# An antibody Fv against a Sinirhodobacter Lrp/AsnC regulator

A glutamate in a loop of the target, an Lrp/AsnC family transcriptional regulator from Sinirhodobacter, lay at the center of the site, where both chains of the starting Fv reached it. All structures here were modeled, so every effect on binding is a prediction rather than a measurement.

Target: MRCVFVQFRCQPGKTYEVADAIYEREVVSELYSTSGDFDLIAKVYVPDEADVGHFLNETLFDIPGIARTLTTMTFRAF

Starting design: VH: EVQLVESGGGLVQPGGSLRLSCAASGFIFSIFSMSWVRQAPGKGLEWVATILNLRGRTYYLDSVKGRFTISRDSSKNTLYLQMNSLRAEDTAVYYCAPSHYYAIYYWGQGTLVTVSS VL: DIQMTQSPSSLSASVGDRVTITCKASQNIRSYVAWYQQKPGKAPKTLIYLASYLKTGVPSRFSGSGSGTDFTLTISSLQPEDFATYFCLQGYDYPWTFGQGTKVEIK

The predicted pose of the binder on its target:
Amino acid sequence: MRCVFVQFRCQPGKTYEVADAIYEREVVSELYSTSGDFDLIAKVYVPDEADVGHFLNETLFDIPGIARTLTTMTFRAF
Amino acid sequence: EVQLVESGGGLVQPGGSLRLSCAASGFIFSIFSMSWVRQAPGKGLEWVATILNLRGRTYYLDSVKGRFTISRDSSKNTLYLQMNSLRAEDTAVYYCAPSHYYAIYYWGQGTLVTVSS
Amino acid sequence: DIQMTQSPSSLSASVGDRVTITCKASQNIRSYVAWYQQKPGKAPKTLIYLASYLKTGVPSRFSGSGSGTDFTLTISSLQPEDFATYFCLQGYDYPWTFGQGTKVEIK
Repeated sequence: MRCVFVQFRCQPGKTYEVADAIYEREVVSELYSTSGDFDLIAKVYVPDEADVGHFLNETLFDIPGIARTLTTMTFRAF
Repeated sequence: EVQLVESGGGLVQPGGSLRLSCAASGFIFSIFSMSWVRQAPGKGLEWVATILNLRGRTYYLDSVKGRFTISRDSSKNTLYLQMNSLRAEDTAVYYCAPSHYYAIYYWGQGTLVTVSS
Repeated sequence: DIQMTQSPSSLSASVGDRVTITCKASQNIRSYVAWYQQKPGKAPKTLIYLASYLKTGVPSRFSGSGSGTDFTLTISSLQPEDFATYFCLQGYDYPWTFGQGTKVEIK
């Protein structure tokens, strides 16, 4: 499993709704509200053999109320 | 190596109670939602309950709602199933079943629950 | 509740045969299907998740395909250790539901 972080900017008034939907997705290990340009950050474990973009589109990015996302790839834990 | 060790099965009369435990190791417990899956002798597989890894939301098979309670203790890496008001149709092998990716990802070896007079 | 209709319920095959097992969902479940192998007296073993992803350590002769309602498990060249019962599972919605199983027997 590969660890990635996904930040979500939600449409106005939709952050609670988006967060509740993310909690239901069997791919997310941690979810936090954040300040700044994004509303939420999720820790996601992606199968080693998967295309990360395709995987996230299939499992997370279909949630209504997401305005934009930023995915941060990781390579090594220190 | 992933290890899942179920315990707490046995013979019980109808209306009785049992508490199943599953001690988990060899993976990061907090990543996985945890499930129980059962199999009656000579029958197929039946999902029983899930507790999600985030916020601990629970889901149950309709026939066990109100009788069974799934819980987890992340400090002990342990999953539980409290089974009350047991019926003959609850007789099965119960598998500890960590889930991820909308699937049972790992399986324990199972513990037998027998409900009979 | 989502029903998973698995077929055939049993089949006989020889070592080296190509084996195909299907599951049909009663509604669109995207790709949220997993496949399991179970030998008598043993716990199930996960083969495939998300319709087509092979779990680490599973032989490459196993493959999965499909999306929507129709899903297939394929064993490209059956081996002696592959004689078992196979189950599909949908994880799209609660309650999660298994297919009835397919017993693969030696011919």

Numbering is sequential along each chain. Binder residues are marked VH or VL, and unmarked residues belong to the target. Each mutant was made from, and compared with, the incumbent, the best design up to that point.

## The VL face and CDR-H3

VH N53V with VL Y32T/Y49R was inferior by the score to the starting design. VL Arg49, in the framework, kept the tyrosine's contact with Pro47 and added a salt bridge to Glu49. However, VH Val53 lacked the asparagine's hydrogen bond to the Val28 backbone, VL Thr32 made no lasting contact, and CDR-H3 lost two hydrogen bonds to the target backbone. No single replacement could be blamed.

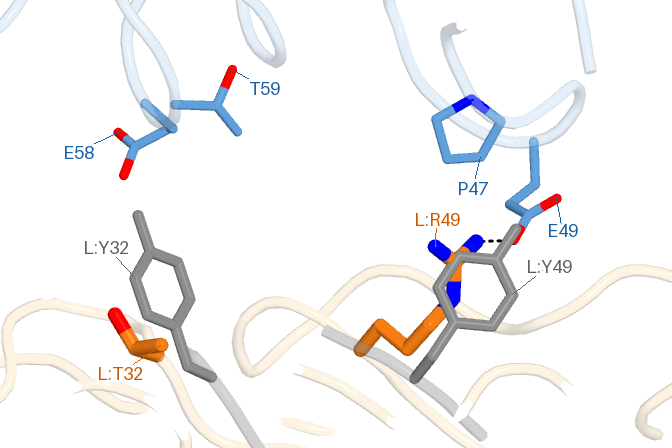
VL Y49R/Y32T with Pro47, Glu49, Glu58 and Thr59, showing old side chains in gray, new ones in orange and target residues in blue. The close-ups each come from a single predicted structure, whose polar contacts are dashed; some don't hold up in repeat predictions, and the text doesn't count them.

VH Y102Q, in CDR-H3, scored about level with the incumbent and was not kept. Glutamine lay against Arg25 and Glu26 as tyrosine had, and also reached Glu24, suggesting that the ring was dispensable in this background.

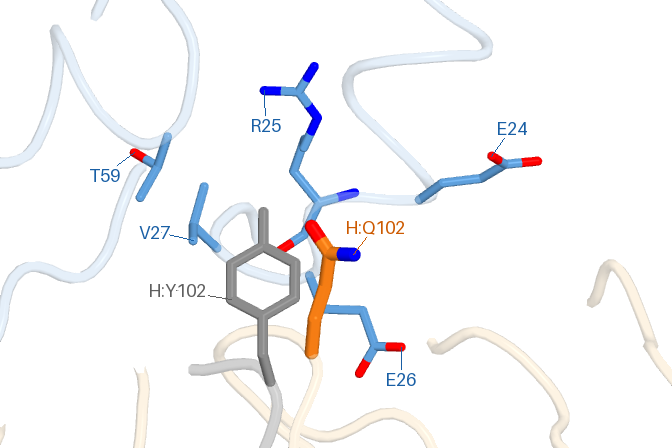
VH Y102Q beside Glu24, Arg25 and Glu26.

VL Y32R/Y53A also left the score much as it was, and the incumbent stayed. In CDR-L1, VL Tyr32 had only grazed Glu58 and Thr59, whereas arginine formed a salt bridge with Asp62, though near the like charge of Arg25. In CDR-L2, alanine gave up the tyrosine's packing against Pro47, Glu49 and Ala50.

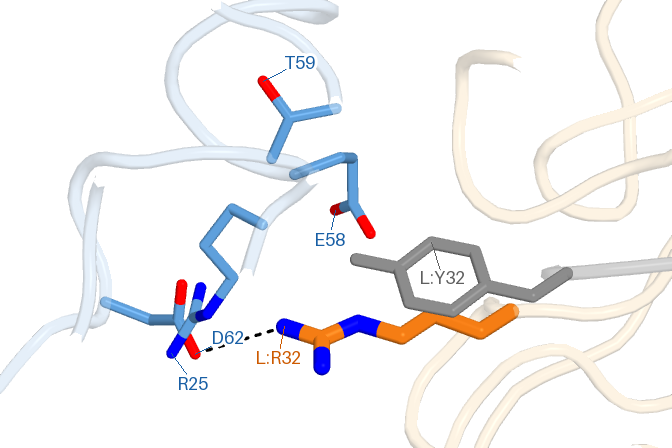
VL Y32R among Arg25, Glu58, Thr59 and Asp62.

VL L54N made no appreciable difference to the score and was dropped. This CDR-L2 leucine had only brushed Glu49, and asparagine held no contact, as might be expected at the rim of an interface.

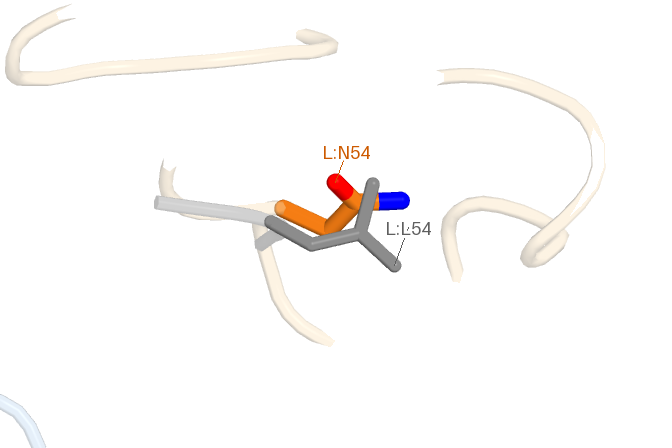
VL L54N, with no target residue near enough to draw.

VL Y32R alone was superior by the score and became the incumbent. The arginine again paired with Asp62 despite nearby Arg25. VH Tyr102 gained packing on Thr59 and a hydrogen bond to its backbone, and VL Arg30 no longer sat close to Arg25. The comparison with VL Y32R/Y53A suggested that losing VL Tyr53 had canceled the benefit of the arginine.

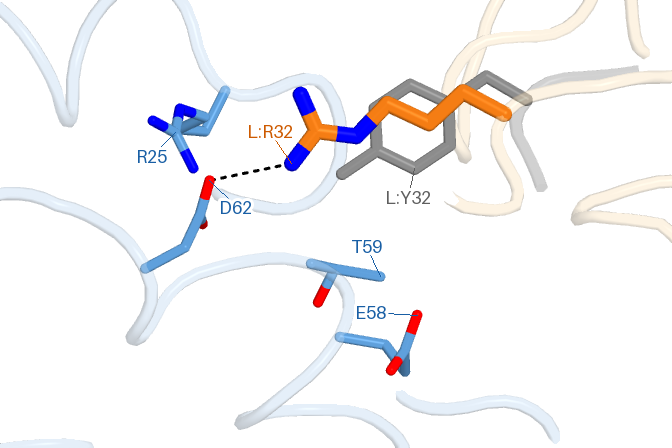
VL Y32R as a single replacement, with Arg25, Glu58, Thr59 and Asp62.

## Around Tyr23 and Glu26

By the score, VH I28L/L54W/R55Y was inferior to the incumbent. VH position 28 had no stable contact with either side chain. In CDR-H2, both new aromatics kept the packing on Tyr23, and the tryptophan retained Val28 and reached Leu31, but VH Asn53 lost its bond to the Val28 backbone. The larger rings may have displaced the loop.

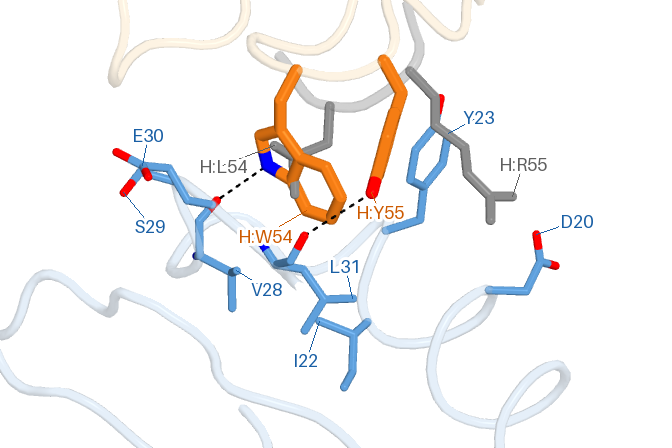
VH L54W/R55Y near Tyr23, Val28 and Leu31.

VL W96R, in CDR-L3, proved superior by the score and was carried forward. Tryptophan had rested against Glu26, while arginine formed a salt bridge with it. VH Ser99 and VH His100 lost their hydrogen bonds to that residue, and the histidine now engaged Pro47 and the Tyr45 backbone. A positive partner probably suited a carboxylate enclosed by the two chains better than a neutral ring did.

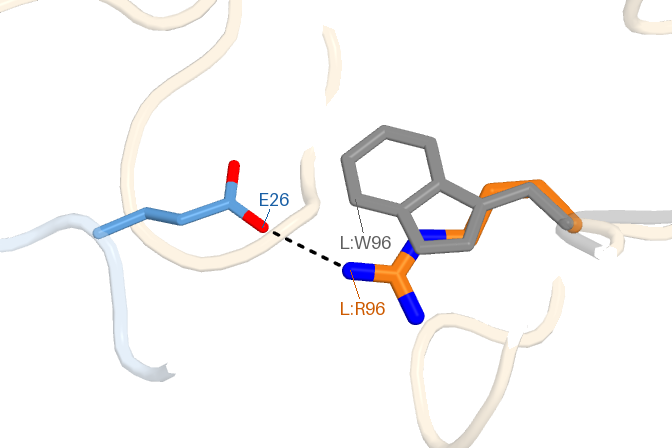
VL W96R next to Glu26.

VH I31V/L54G/R55L was far inferior by the score. In CDR-H1, valine touched Ser29 in place of Met1 and Tyr45. Glycine removed the leucine's packing on Tyr23, Val28 and Ser29, and VH Leu55 lost both the arginine's salt bridge to Asp20 and most of its contact with Tyr23. Uncovering so much surface likely explained the drop, though each replacement's share was unknown.

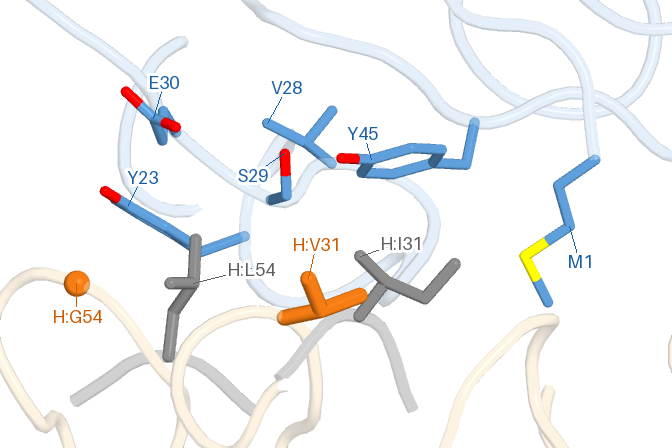
VH I31V/L54G with Met1, Tyr23, Val28, Ser29 and Tyr45.

## CDR-H3 and the patch around Met1

With VH H100L, the score was essentially unchanged and the incumbent remained. Histidine had contacted Met1, Val27, Tyr45 and Pro47, of which leucine kept only Met1. Neighboring VH Tyr101 took over the hydrogen bond to the Tyr45 backbone and also reached Met1, which may have compensated.

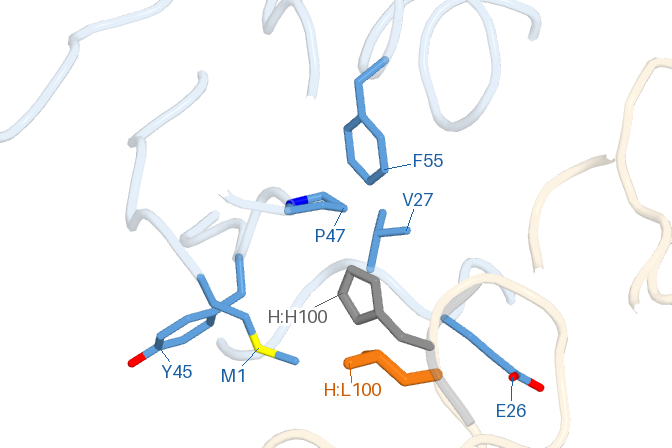
VH H100L beside Met1, Val27, Tyr45 and Pro47.

VH H100L/Y101W with VL S31A was superior by the score, and all three replacements were kept. VH Tyr101 had lain against Arg25, Val27 and Thr59. Tryptophan spread across the largely hydrophobic surface of Met1, Val27, Tyr45, Val46, Pro47 and Phe55, keeping the main-chain hydrogen bond with Glu26 and bonding to the backbone of Tyr45 instead of Glu58. VH Leu100 again packed on Met1.

VL Ala31 packed on Glu58 and bonded to it through its own backbone, where serine had scarcely touched it. Since VH H100L alone had been neutral, the broad indole was a plausible source of the gain, but it was never separated from the other replacements.

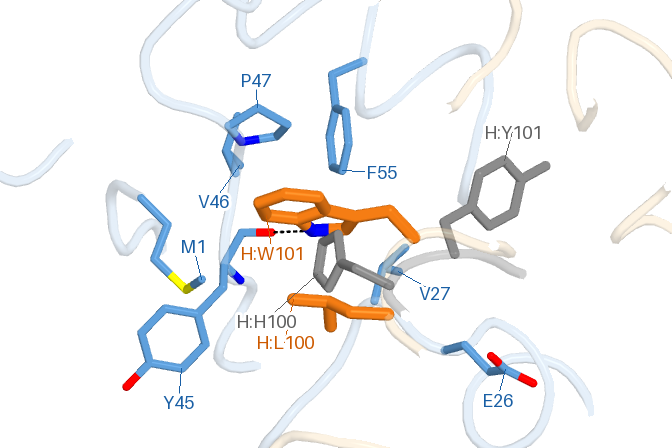
VH H100L/Y101W with Met1, Val27, Tyr45, Val46, Pro47 and Phe55.

The VH N53L/Y102R mutant came out far inferior by the score. Leucine could not make the asparagine's bond to the Val28 backbone. Arginine traded the tyrosine's contacts with Thr59 for a bond to the Glu24 backbone and placed a positive charge against Arg25. Repulsion and the loss of Thr59 may both have contributed, alongside the change in CDR-H2.

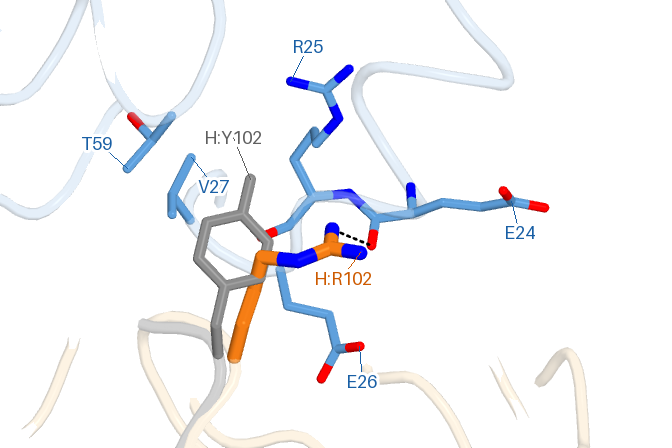
VH Y102R near Glu24, Arg25 and Thr59.

## The CDR-L2 and CDR-H2 flanks

VL L50I/Y53R was inferior by the score and was discarded. Isoleucine kept the leucine's contact with Phe55 but lost Thr59. Arginine left Glu49 and Ala50, where tyrosine had packed, for a salt bridge with Glu58, and VL Ala31 stopped packing on that glutamate. The new charge pair apparently did not repay the lost packing.

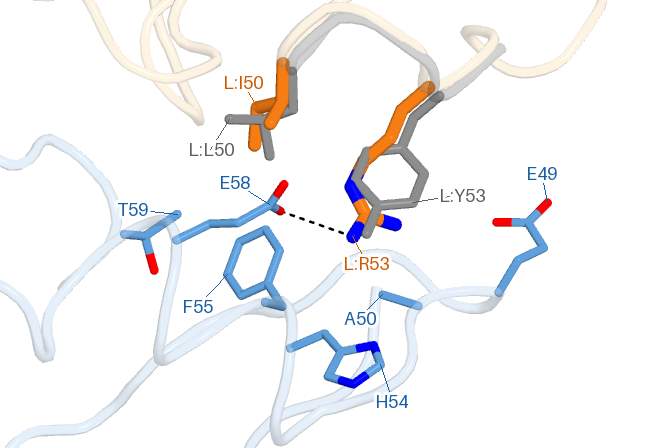
VL L50I/Y53R with Glu49, Ala50, Phe55, Glu58 and Thr59.

VH N53V/Y59H, superior by the score, became the incumbent. Valine exchanged the hydrogen bond to the Val28 backbone for packing on Ser29, and histidine preserved the tyrosine's hydrogen bond to Glu24. Elsewhere in CDR-H2, VH Leu52 gained Glu26, VH Arg57 gained Tyr23, and VH Leu54 shifted from Ser29 to Glu30. The loop may have settled better as a whole. Neither replacement could be credited alone, but the Val28 bond was evidently not essential.

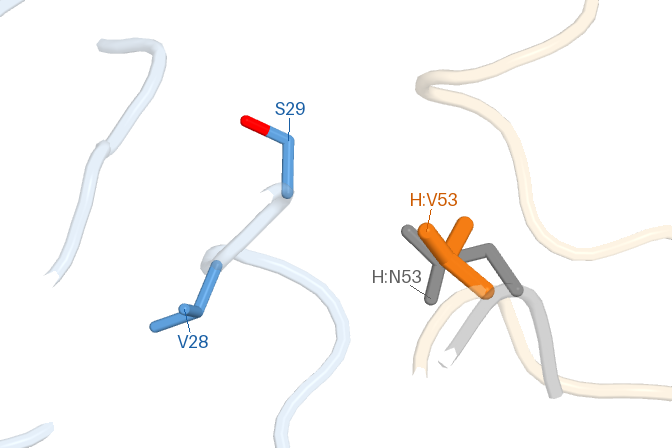
VH N53V beside Val28 and Ser29.

## CDR-H3 and the acidic edge

VH W101L with VL R30W was far inferior by the score. Leucine kept the main-chain bond with Glu26 and the packing on Pro47 and Phe55, but no longer covered Met1, Val27, Tyr45 or Val46. VL Arg30 had formed a salt bridge with Glu58, bonded to the Asn57 and Glu58 backbones and touched Asp62, whereas tryptophan there found no steady partner. Either loss could have been costly.

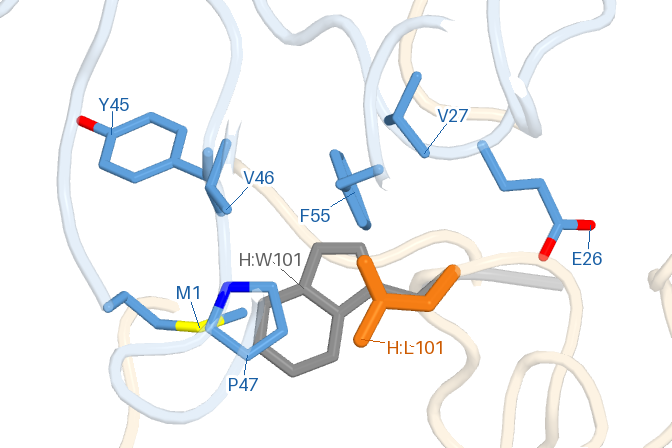
VH W101L with Met1, Val27, Tyr45, Val46, Pro47 and Phe55.

Combining VH S99Y with VL Y53K gave a mutant inferior by the score. The new tyrosine packed on Glu26, which serine had only skimmed, but VH Ser33 lost its own contact there. Lysine hardly reached Ala50, where VL Tyr53 had rested. This fitted the earlier signs that the VL ring was useful, without isolating its effect.

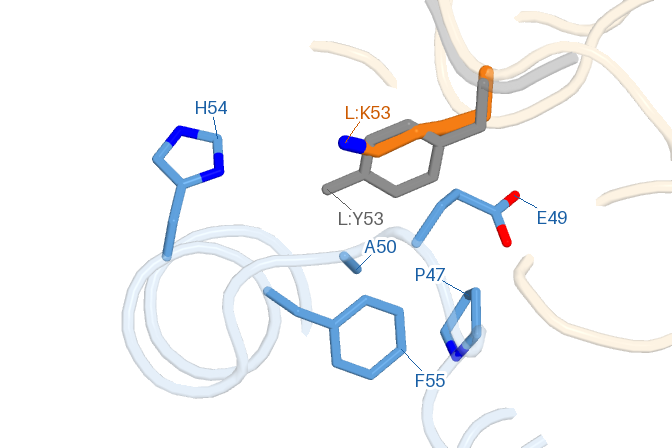
VL Y53K near Pro47, Glu49 and Ala50.

VL R30H was about even with the incumbent by the score and was not adopted. Histidine made only glancing contact with Glu58 and Asp62, losing the arginine's salt bridge and hydrogen bonds, while VL Tyr53 regained Glu49. The contacts did not explain this tolerance. It hinted that VH W101L had been the costlier partner of VL R30W, although tryptophan need not behave like histidine.

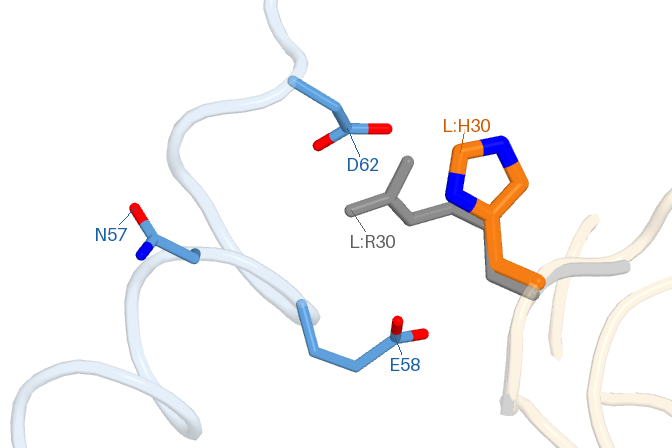
VL R30H beside Asn57, Glu58 and Asp62.

VL R32G was inferior by the score. Glycine removed salt bridges to Glu58 and Asp62 and a bond to the Glu58 backbone, and adjacent VL Ala31 also lost its hold on Glu58. These interactions seemed to outweigh any repulsion between VL Arg32 and Arg25.

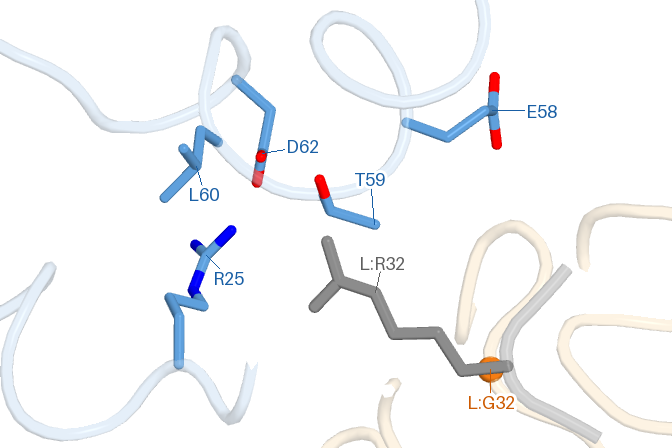
VL R32G with Arg25, Glu58 and Asp62.

The single replacement VH L100T was far inferior by the score. Threonine lost the leucine's packing on Met1 and only grazed Glu26, while contacts in CDR-H1 and CDR-H2 rearranged. Histidine and leucine had both reached Met1, so a short, beta-branched side chain may have fitted poorly, though the contacts only partly accounted for so large a drop.

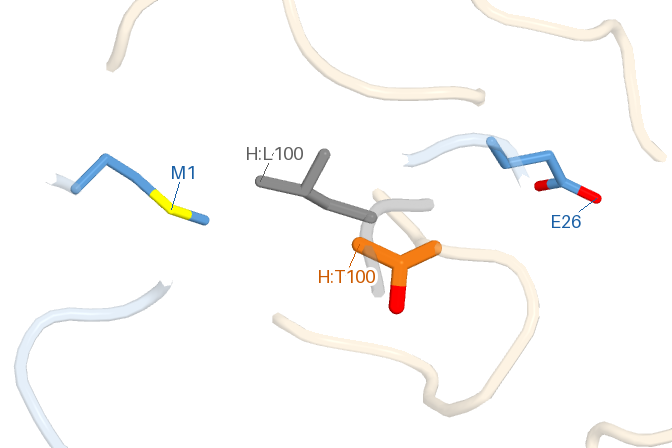
VH L100T near Met1 and Glu26.

## The whole interface

The best design carried VH N53V/Y59H/H100L/Y101W and VL S31A/Y32R/W96R. It was far superior to the start by the score, and its interface was predicted with confidence.

Final design: VH: EVQLVESGGGLVQPGGSLRLSCAASGFIFSIFSMSWVRQAPGKGLEWVATILVLRGRTHYLDSVKGRFTISRDSSKNTLYLQMNSLRAEDTAVYYCAPSLWYAIYYWGQGTLVTVSS VL: DIQMTQSPSSLSASVGDRVTITCKASQNIRARVAWYQQKPGKAPKTLIYLASYLKTGVPSRFSGSGSGTDFTLTISSLQPEDFATYFCLQGYDYPRTFGQGTKVEIK

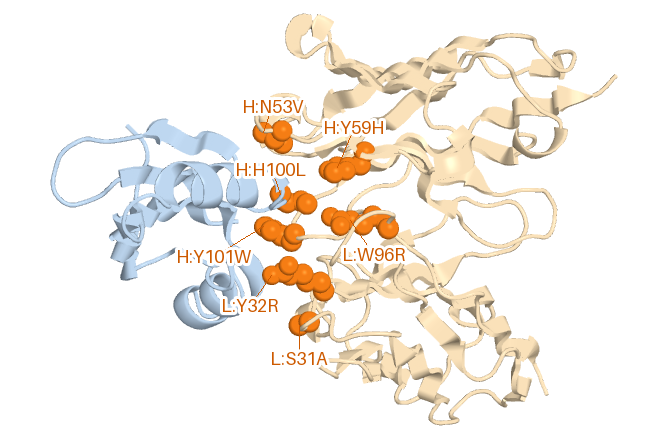
The final complex, with the target in pale blue, the binder in pale orange and side chains that differ from the start as orange spheres.

The predictions favored arginine at VL 96, facing Glu26, and at VL 32, facing Glu58 and Asp62, each supported by a single replacement. On the hydrophobic patch they favored a side chain at VH 100 that reached Met1, such as leucine, and, on the evidence of combined mutants, tryptophan at VH 101. On the flanks, the preferred designs kept VH Leu54 and VH Arg55 against Tyr23, a hydrogen-bonding partner for Glu24 at VH 59, and tyrosine at VL 53. VL 30 tolerated histidine, and VL 54 asparagine.

The predictions disfavored threonine at VH 100 and glycine at VL 32, as well as combinations that shrank VH 101, uncovered Tyr23 or set arginine at VH 102 against Arg25. New salt bridges were not enough in themselves: mutants that added them at VL 49 or VL 53 while shedding other contacts were predicted to bind less well.